# Redesigning a minibinder for a *Mameliella* repeat protein

The target is a Type I secretion target repeat protein from *Mameliella*, possibly just one domain of it.

Target sequence: MATYDAGGYWSYSGSAGLATYSSSTGSGVNLDDGEANGTFEVGDILIGSDNAFVGTIEVPLVAGGTMWLPVTHNGTFSHIWIPEGMNLGDFDEPRTFRLLDLNTSDFPTCFLEGTGIDTPEGTVAVQDLEIGQVICTATGTTKVRWIGRQTLFPRFQPAERVRPVRLCADALGRGVPRRDLLLTADHALHIDGLLINASALVNGTSIRWEPIEALGDSYTIYHVETEAHELILAEGAEAESYIDYVARSCFDNYAEYLELYGADTGITEMDLPRLSAARLMPESVRVRLEGLMAA

Starting binder: RSLREELAEMMAEFIIDQVLKMGSMVEEAEERGDPEAEKYKEKLEKLKEIFREFFKNVRQIIKSDNFYRKLREIFEEIKEILR

Backbone model:
Amino acid sequence: MATYDAGGYWSYSGSAGLATYSSSTGSGVNLDDGEANGTFEVGDILIGSDNAFVGTIEVPLVAGGTMWLPVTHNGTFSHIWIPEGMNLGDFDEPRTFRLLDLNTSDFPTCFLEGTGIDTPEGTVAVQDLEIGQVICTATGTTKVRWIGRQTLFPRFQPAERVRPVRLCADALGRGVPRRDLLLTADHALHIDGLLINASALVNGTSIRWEPIEALGDSYTIYHVETEAHELILAEGAEAESYIDYVARSCFDNYAEYLELYGADTGITEMDLPRLSAARLMPESVRVRLEGLMAA
Amino acid sequence: RSLREELAEMMAEFIIDQVLKMGSMVEEAEERGDPEAEKYKEKLEKLKEIFREFFKNVRQIIKSDNFYRKLREIFEEIKEILR
């Protein structure tokens, strides 16, 4: 069950996705999704049946720093909620925002530090890749164009929405992955002609959510950009390379990209079906993967 | 703001509206002890999944050569769920 003890909220009105500040209320309420999943998920209905959770927004604090705050929408108004124990005046709230710009799990599709990337000359840890290095793909080789990097501090950010998924060695069969593979939830693997997000593969045993406490005080994630959106090999598993669903500016080393290339470069998506949820998985694929789990 | 961004925002608002309407139907059915309440809950969960998938993928959808087809497919899936 996910809950959030709120100390108040700002209300925003508007249509066509643009929300404009309207009013505020300093009264607290418990936000509860009524579900036993430990996190708020986009689309969860809160406070009875009146409000949908639509994501989070980063709001500056008057005293310095920022805080990620939950946003709900009731069909007419959006609300940005503050935690119990704080006051509305502690924040520099936005005058406007757009619903599609909220953080809804647009966290970069990344490998965790230590992930082995296959090259023709052996496995290289993702943090040790160099621009221009030749790496293996599902069909041959490609070159690393850029390596995006971001360090996360789980205690100070709501990492529960971006918890890594661990695929144990051999979880996909035939010795794949070669050793345990840690991916962000939305990073897709190629399986049976489909791009399947790591979160959709979770089975609670051989493929599972990594506990927040196992991540330490910080951890670093990496994304590998190649010339195209293509399948590179991470611990032998076919994993997608960077696609610009999330702006490169969210990576700590974006300045390096601009120095090398001048401006952002678009990338064309692979022509493969993407599955972001287990419910969308074809039965033949589900049965095969369930057979591996039982074995 | 591009036309695709405007259409995507309209789709987002439409999806949210359907989630809230179905949520109200579940609440009403549960209050009256309607045996069909479980059917509505199943539809609600499908709508929530569409919502999460759309918001997660919206930047990709806007950039896609298949933008209009992807939006039409989402709309048709919602129609089927609501049927």

All structures here are computed, and every verdict on binding is a prediction from a modeled interface, not a measurement.

## 1. What do K56R and R59E do?

The binder's K56 forms a salt bridge with target D186, while R59 pairs with target D101 and hydrogen-bonds to L100's backbone. The mutant comes out behind in the prediction, with no reliable docked position. Glutamate facing D101 may turn attraction into repulsion. The starting design remains the incumbent.

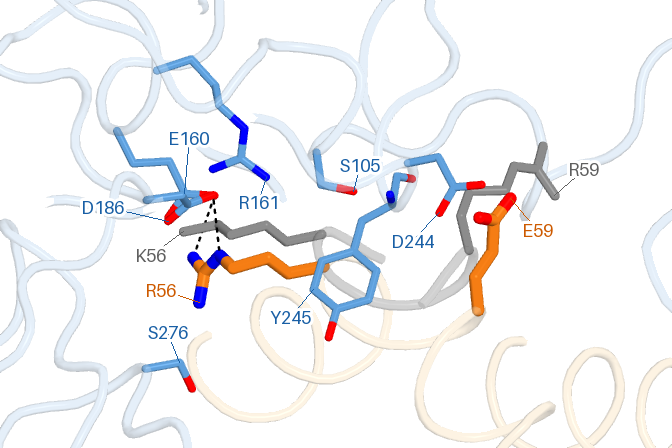
K56R and R59E with target residues including D186 and Y245; old side chains are gray, new ones orange and the target's blue. The close-ups each come from a single predicted structure, whose polar contacts are dashed; the text counts only contacts that most of the models share.

## 2. How about E5L, S24K and V58P?

In the binder's first helix, E5 grazes target L100 and S24 grazes target S49; V58, early in helix 3, rests against L100. Predicted binding is improved, and this becomes the incumbent. L5 still only grazes L100, K24 finds no lasting partner, and P58 keeps valine's contact. Proline often suits a helix's first turn, but the contacts don't explain the gain.

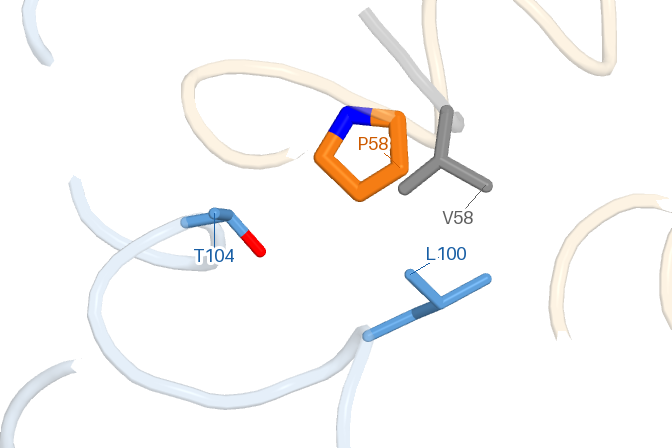
V58P beside target L100 and T104.

## 3. Where do K48M and F55P lead?

Both sit in binder helix 2: K48 lies against target G43 and pairs with D44, and F55 leans on target L100. The mutant is far inferior by the score, and no convincing complex forms. Methionine cannot make the salt bridge, and proline may distort the helix; either could be responsible.

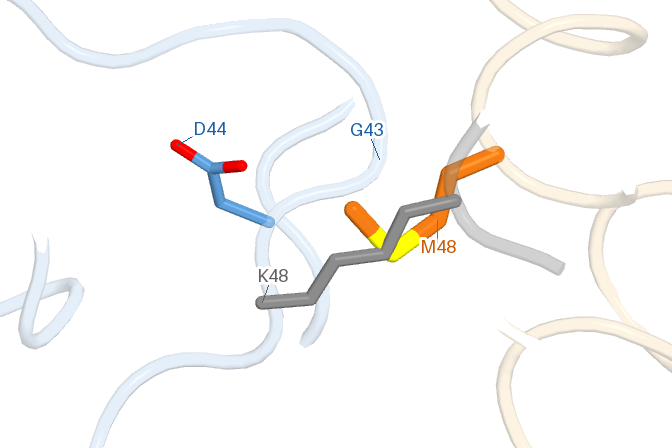
K48M with target G43 and D44.

## 4. What follows from A12M, L20H and E53L?

Binder A12 touches target L100, L20 nestles among target I45, N51, A52 and N74, and E53 pairs with target R279. These changes are expected to reduce affinity. M12 reaches both L99 and L100, and H20 hydrogen-bonds to the backbone of D50 and N74. However, the salt bridge disappears and binder positions 19 and 20 both lose I45, which may outweigh those additions.

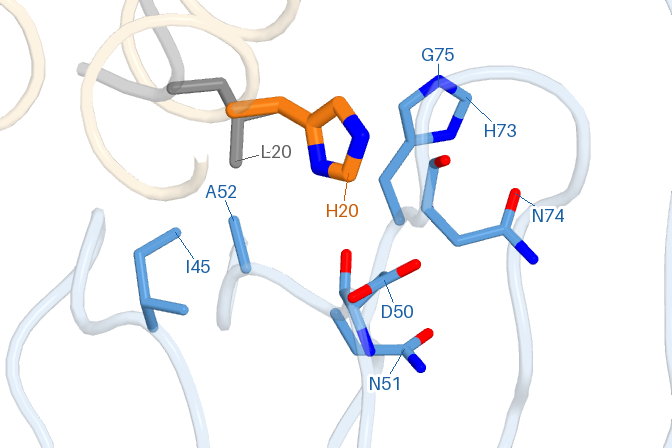
L20H among target I45, D50, N51, A52 and N74.

## 5. What happens with F55L and R59Y?

Binder F55 rests on target L100, and R59 forms a salt bridge with neighboring D101. The mutant comes out ahead in the prediction and replaces the incumbent. L55 lightly brushes target V42, V54, L100 and N103, Y59 skims target Y245, and binder I16 gains target A52. Perhaps the smaller leucine lets the helices settle better, though neither change is tested alone.

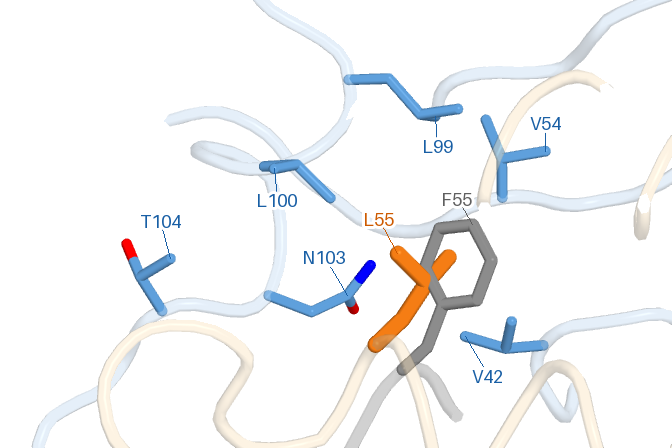
F55L with target V42, V54, L100 and N103.

## 6. What is the effect of E9A, Q60E and S64D?

Binder E9 lies against target A16, G17 and L100 and pairs with R98. Q60 touches target Y245, while S64, in a binder loop, has no regular partner. Predicted binding is reduced. A9 retains only A16, neither new acid engages the target, and binder K56 loses D186. The lost contacts could matter, as could extra negative charge against an acidic target.

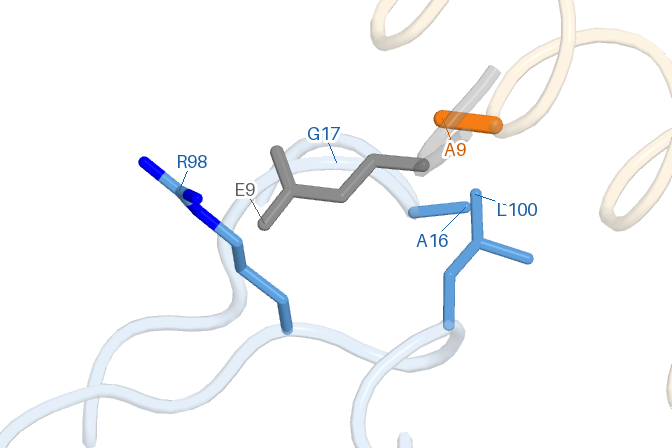
E9A with target A16, G17, R98 and L100.

## 7. How do E13I and D17R fare?

In binder helix 1, E13 hydrogen-bonds to the backbone of target A16 and G17, and D17 just reaches target G75. The pair is predicted to boost binding and is carried forward. I13 now sits against target H73, while R17 lies along G75 and hydrogen-bonds to its backbone. Isoleucine's nonpolar surface and arginine's reach plausibly both help, as may shedding two acids.

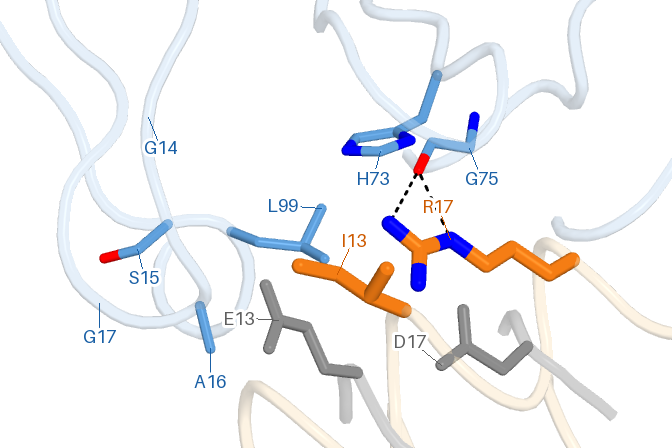
E13I and D17R near target A16, G17, H73 and G75.

## 8. What comes of F51R and I62K?

Binder F51, in helix 2, covers target V42, G43 and V54; I62, in helix 3, grazes target L100. The mutant falls far behind in the prediction, without a dependable binding mode. Burying a charge against those valines is probably costly, and K62 might also disturb the binder's core.

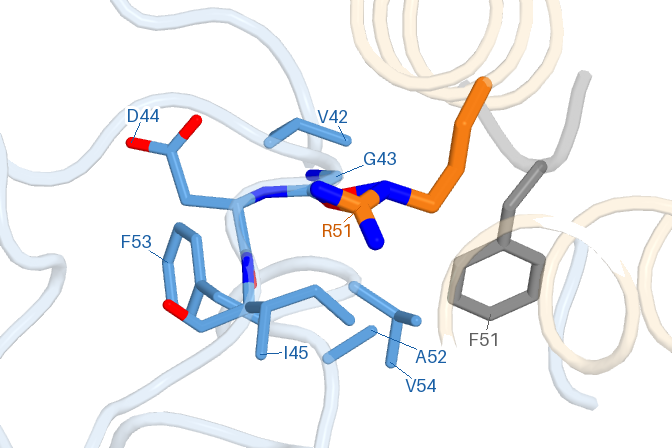
F51R with target V42, G43 and V54.

## 9. And E9V with K48H?

Binder E9 pairs with target R98 and touches A16, G17 and L100, while K48 pairs with target D44 beside G43. Predicted binding is sharply reduced, and the model cannot place the binder with confidence. Valine is uncharged and histidine mostly so, which suggests two salt bridges are lost at once.

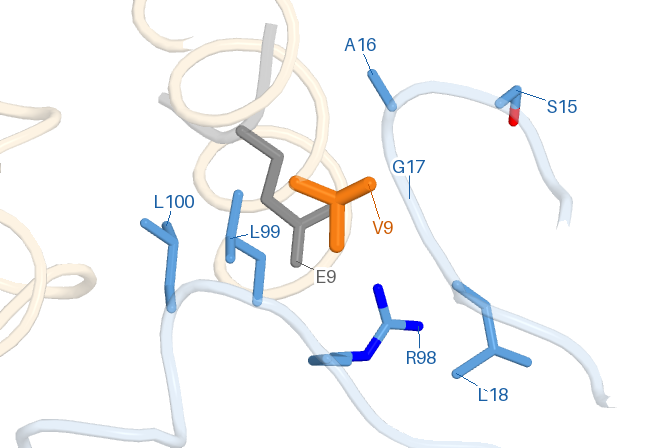
E9V, laid onto the earlier design's pose, with target A16, G17, R98 and L100.

## 10. What about A12G and G23P?

Both belong to binder helix 1, where A12 brushes target L99 and L100 and G23 brushes target I45. The result is inferior by the score. G12 only skims L99, although P23 presses against I45 and binder L20 gains target D50. The likelier cost is to the helix itself, since glycine loosens helices and proline kinks them.

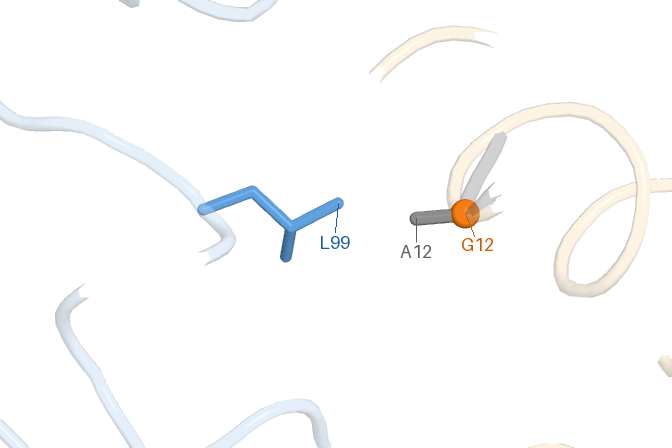
A12G beside target L99, with the old binder laid onto the new pose.

## 11. What do L5E, K56R and L82T bring?

In the incumbent, L5 leans on target R98, K56 grazes target N103, and L82, in helix 4, makes no consistent contact. The changes are predicted to diminish binding. The binder shifts: R56 pairs with target D186, but E5 leaves R98, binder R1 approaches that like charge, and Y59 loses its hydrogen bond to target D101. Losing leucine's contact with the arginine's long stem may contribute.

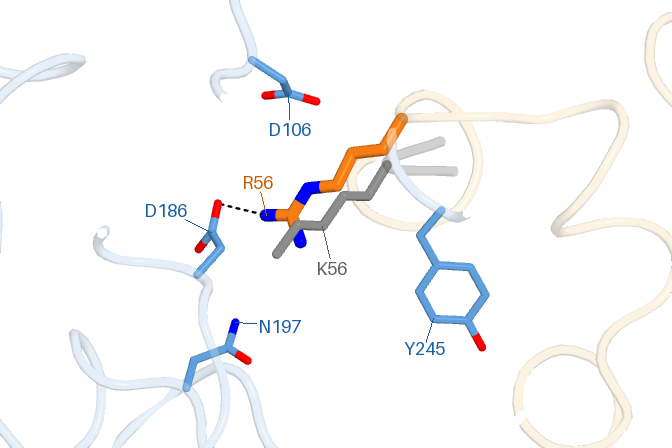
K56R with target D106, D186, N197 and Y245, the old binder laid onto the new pose.

## 12. How does the binder respond to I13E and L20Y?

Binder I13 contacts target H73, and L20 fits among target I45, N51, A52 and N74. The changes are expected to reduce affinity greatly. E13 moves to target L99; Y20 turns to N74 and G75 and hydrogen-bonds to D50's backbone. Binder V19 loses I45, and R52 loses its salt bridge to target E41. Tyrosine may be too bulky here, though undoing E13I could also hurt.

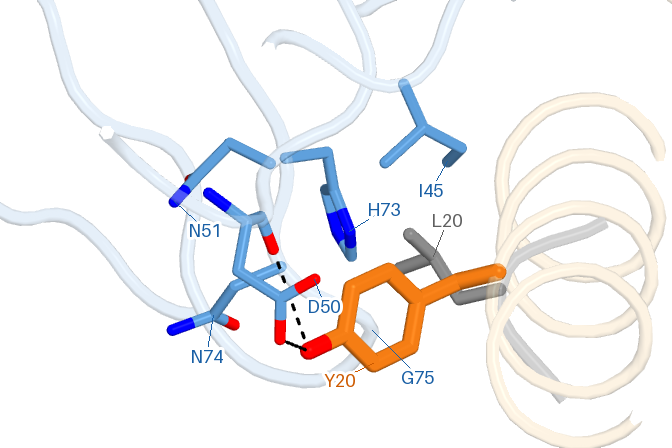
L20Y with target I45, D50, N74 and G75, the old binder laid onto the new pose.

## 13. What results from F51L, K63D and E80R?

Binder F51 spans target V42, G43 and V54, whereas K63 and E80, in helices 3 and 4, have no stable target partners. The mutant is superior by the score and becomes the incumbent. L51 keeps only V42, and D63 and R80 stay unengaged. Leucine preserves the site's nonpolar character, but the contacts offer no reason for the gain.

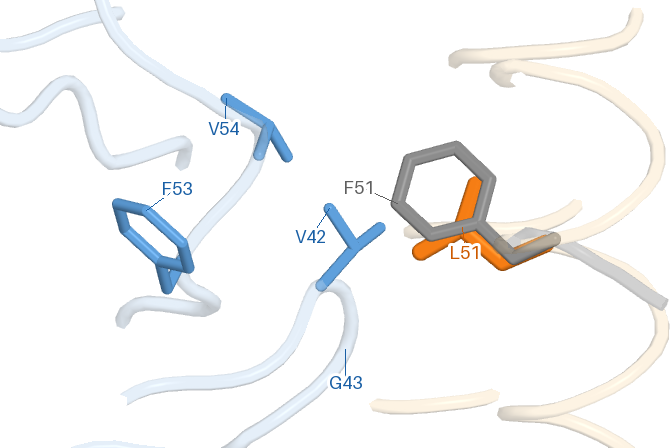
F51L with target V42, G43, F53 and V54.

## 14. What does R32N do alongside K56R?

Binder R32, in helix 1, has no lasting target contact, and K56 just brushes target T104. Predicted binding is essentially unchanged, so the incumbent stays. N32 and R56 behave like their predecessors, as seems reasonable at the interface's margin. A new salt bridge from binder K24 to target D50 brings no evident benefit.

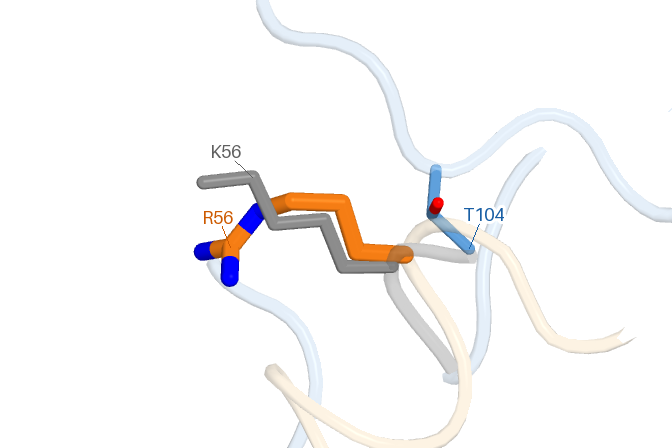
K56R beside target T104.

## 15. How does E9A play out with E45Q?

Binder E9 pairs with target R98, hydrogen-bonds to G17's backbone and touches L100; E45 sits near the like-charged target E35. The mutant comes out about level in the prediction and is not adopted. A9 touches A16 and L100, and Q45 grazes E35. Either relieving the repulsion offsets the lost bonds, or E9 matters less than its contacts suggest.

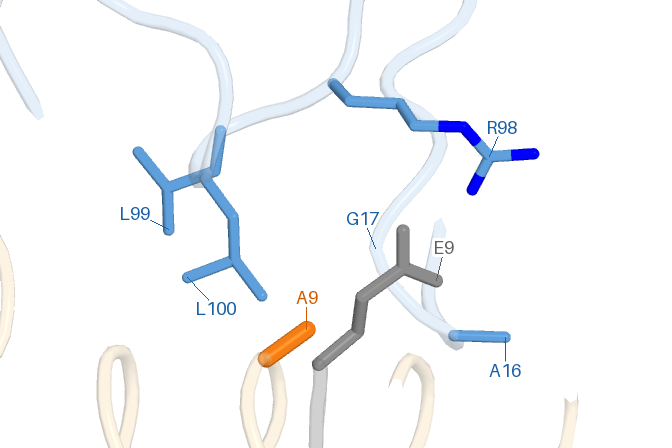
E9A with target A16, G17, R98, L99 and L100.

## 16. What about K56R and L82T together?

Binder K56 skims target T104, and L82 has no regular target partner. Predicted binding holds about steady, leaving the incumbent in place. R56 still skims T104, and T82 remains unengaged. This points to L5E as the liability in mutant 11, although the incumbent has since changed.

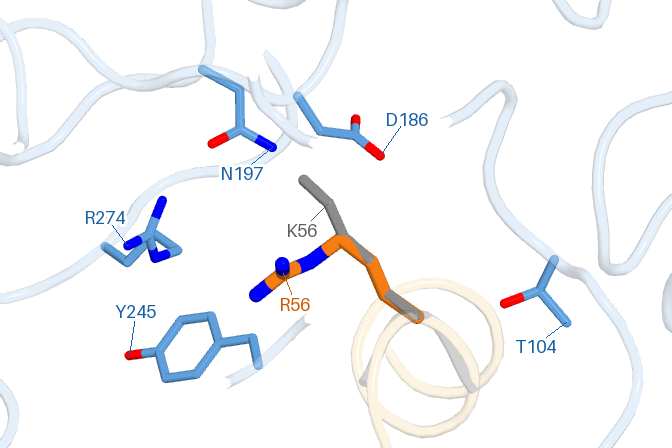
K56R with target T104, D186 and Y245, the old binder laid onto the new pose.

## 17. Where do L5D, L20N and G23Y take the design?

Along binder helix 1, L5 rests on target R98, L20 contacts target I45, D50, N51, A52 and N74, and G23 grazes I45. The mutant is far inferior by the score. Y23 lies against I45, but N20 only brushes its surroundings and D5 leaves R98. Binder E9 loses its salt bridge, and V19 loses I45. Swapping two leucines for small polar residues probably loosens the helix's grip.

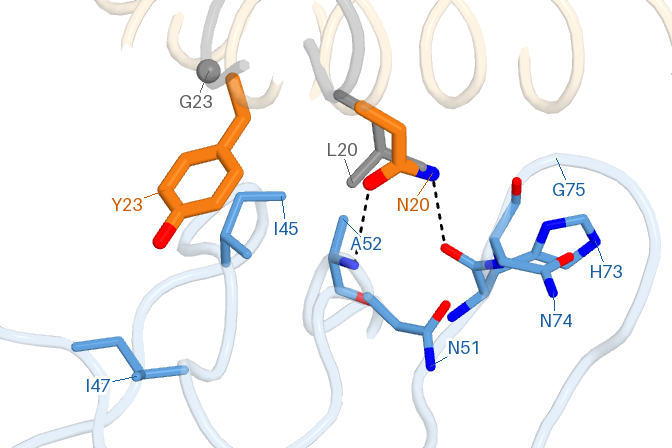
L20N and G23Y with target I45, N51, A52 and N74.

## What does this target want from a binder?

The best design is mutant 13, which carries E5L, E13I, D17R, S24K, F51L, F55L, V58P, R59Y, K63D and E80R. It comes out far ahead of the start in the prediction, with a confidently modeled interface.

Final binder: RSLRLELAEMMAIFIIRQVLKMGKMVEEAEERGDPEAEKYKEKLEKLKEILREFLKNPYQIIDSDNFYRKLREIFEEIKRILR

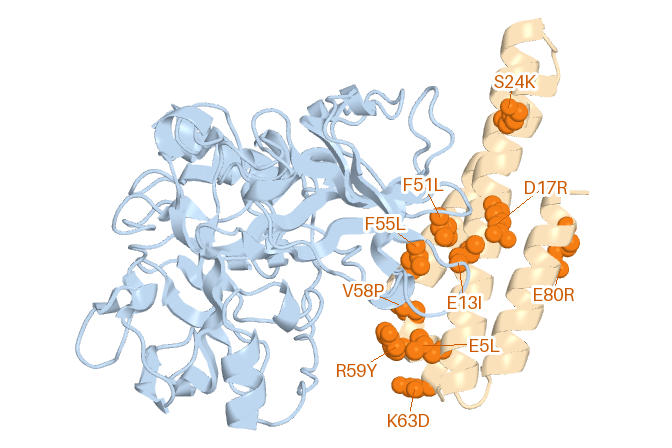
The final complex, with the target pale blue, the binder pale orange and side chains that differ from the start as orange spheres.

Since changes came in groups, individual preferences are inferences. The predictions favor a largely nonpolar face on binder helix 1: L5 against target R98, I13 and I16 against H73, I16 also against V54, and V19 and L20 against I45. Binder L20 stands out, as every mutant replacing it falls behind and also loses V19's contact with I45. Binder R17 adds a hydrogen bond to target G75's backbone.

On helices 2 and 3, the predictions favor nonpolar residues at binder positions 51, 55 and 58, near target V42 and L100, with leucine sufficient at the first two and proline at the third. Positive K48 and R52 meet target E35, D44 and E41, and Y59 hydrogen-bonds to target D101. Binder position 56 accepts lysine or arginine, and E9 can give way to alanine, at least alongside E45Q.

The predictions argue against acids at binder positions 5, 13 and 59, a charge at 51, polar or aromatic residues at 20, loss of lysine at 48, and proline well inside helix 1 or at 55.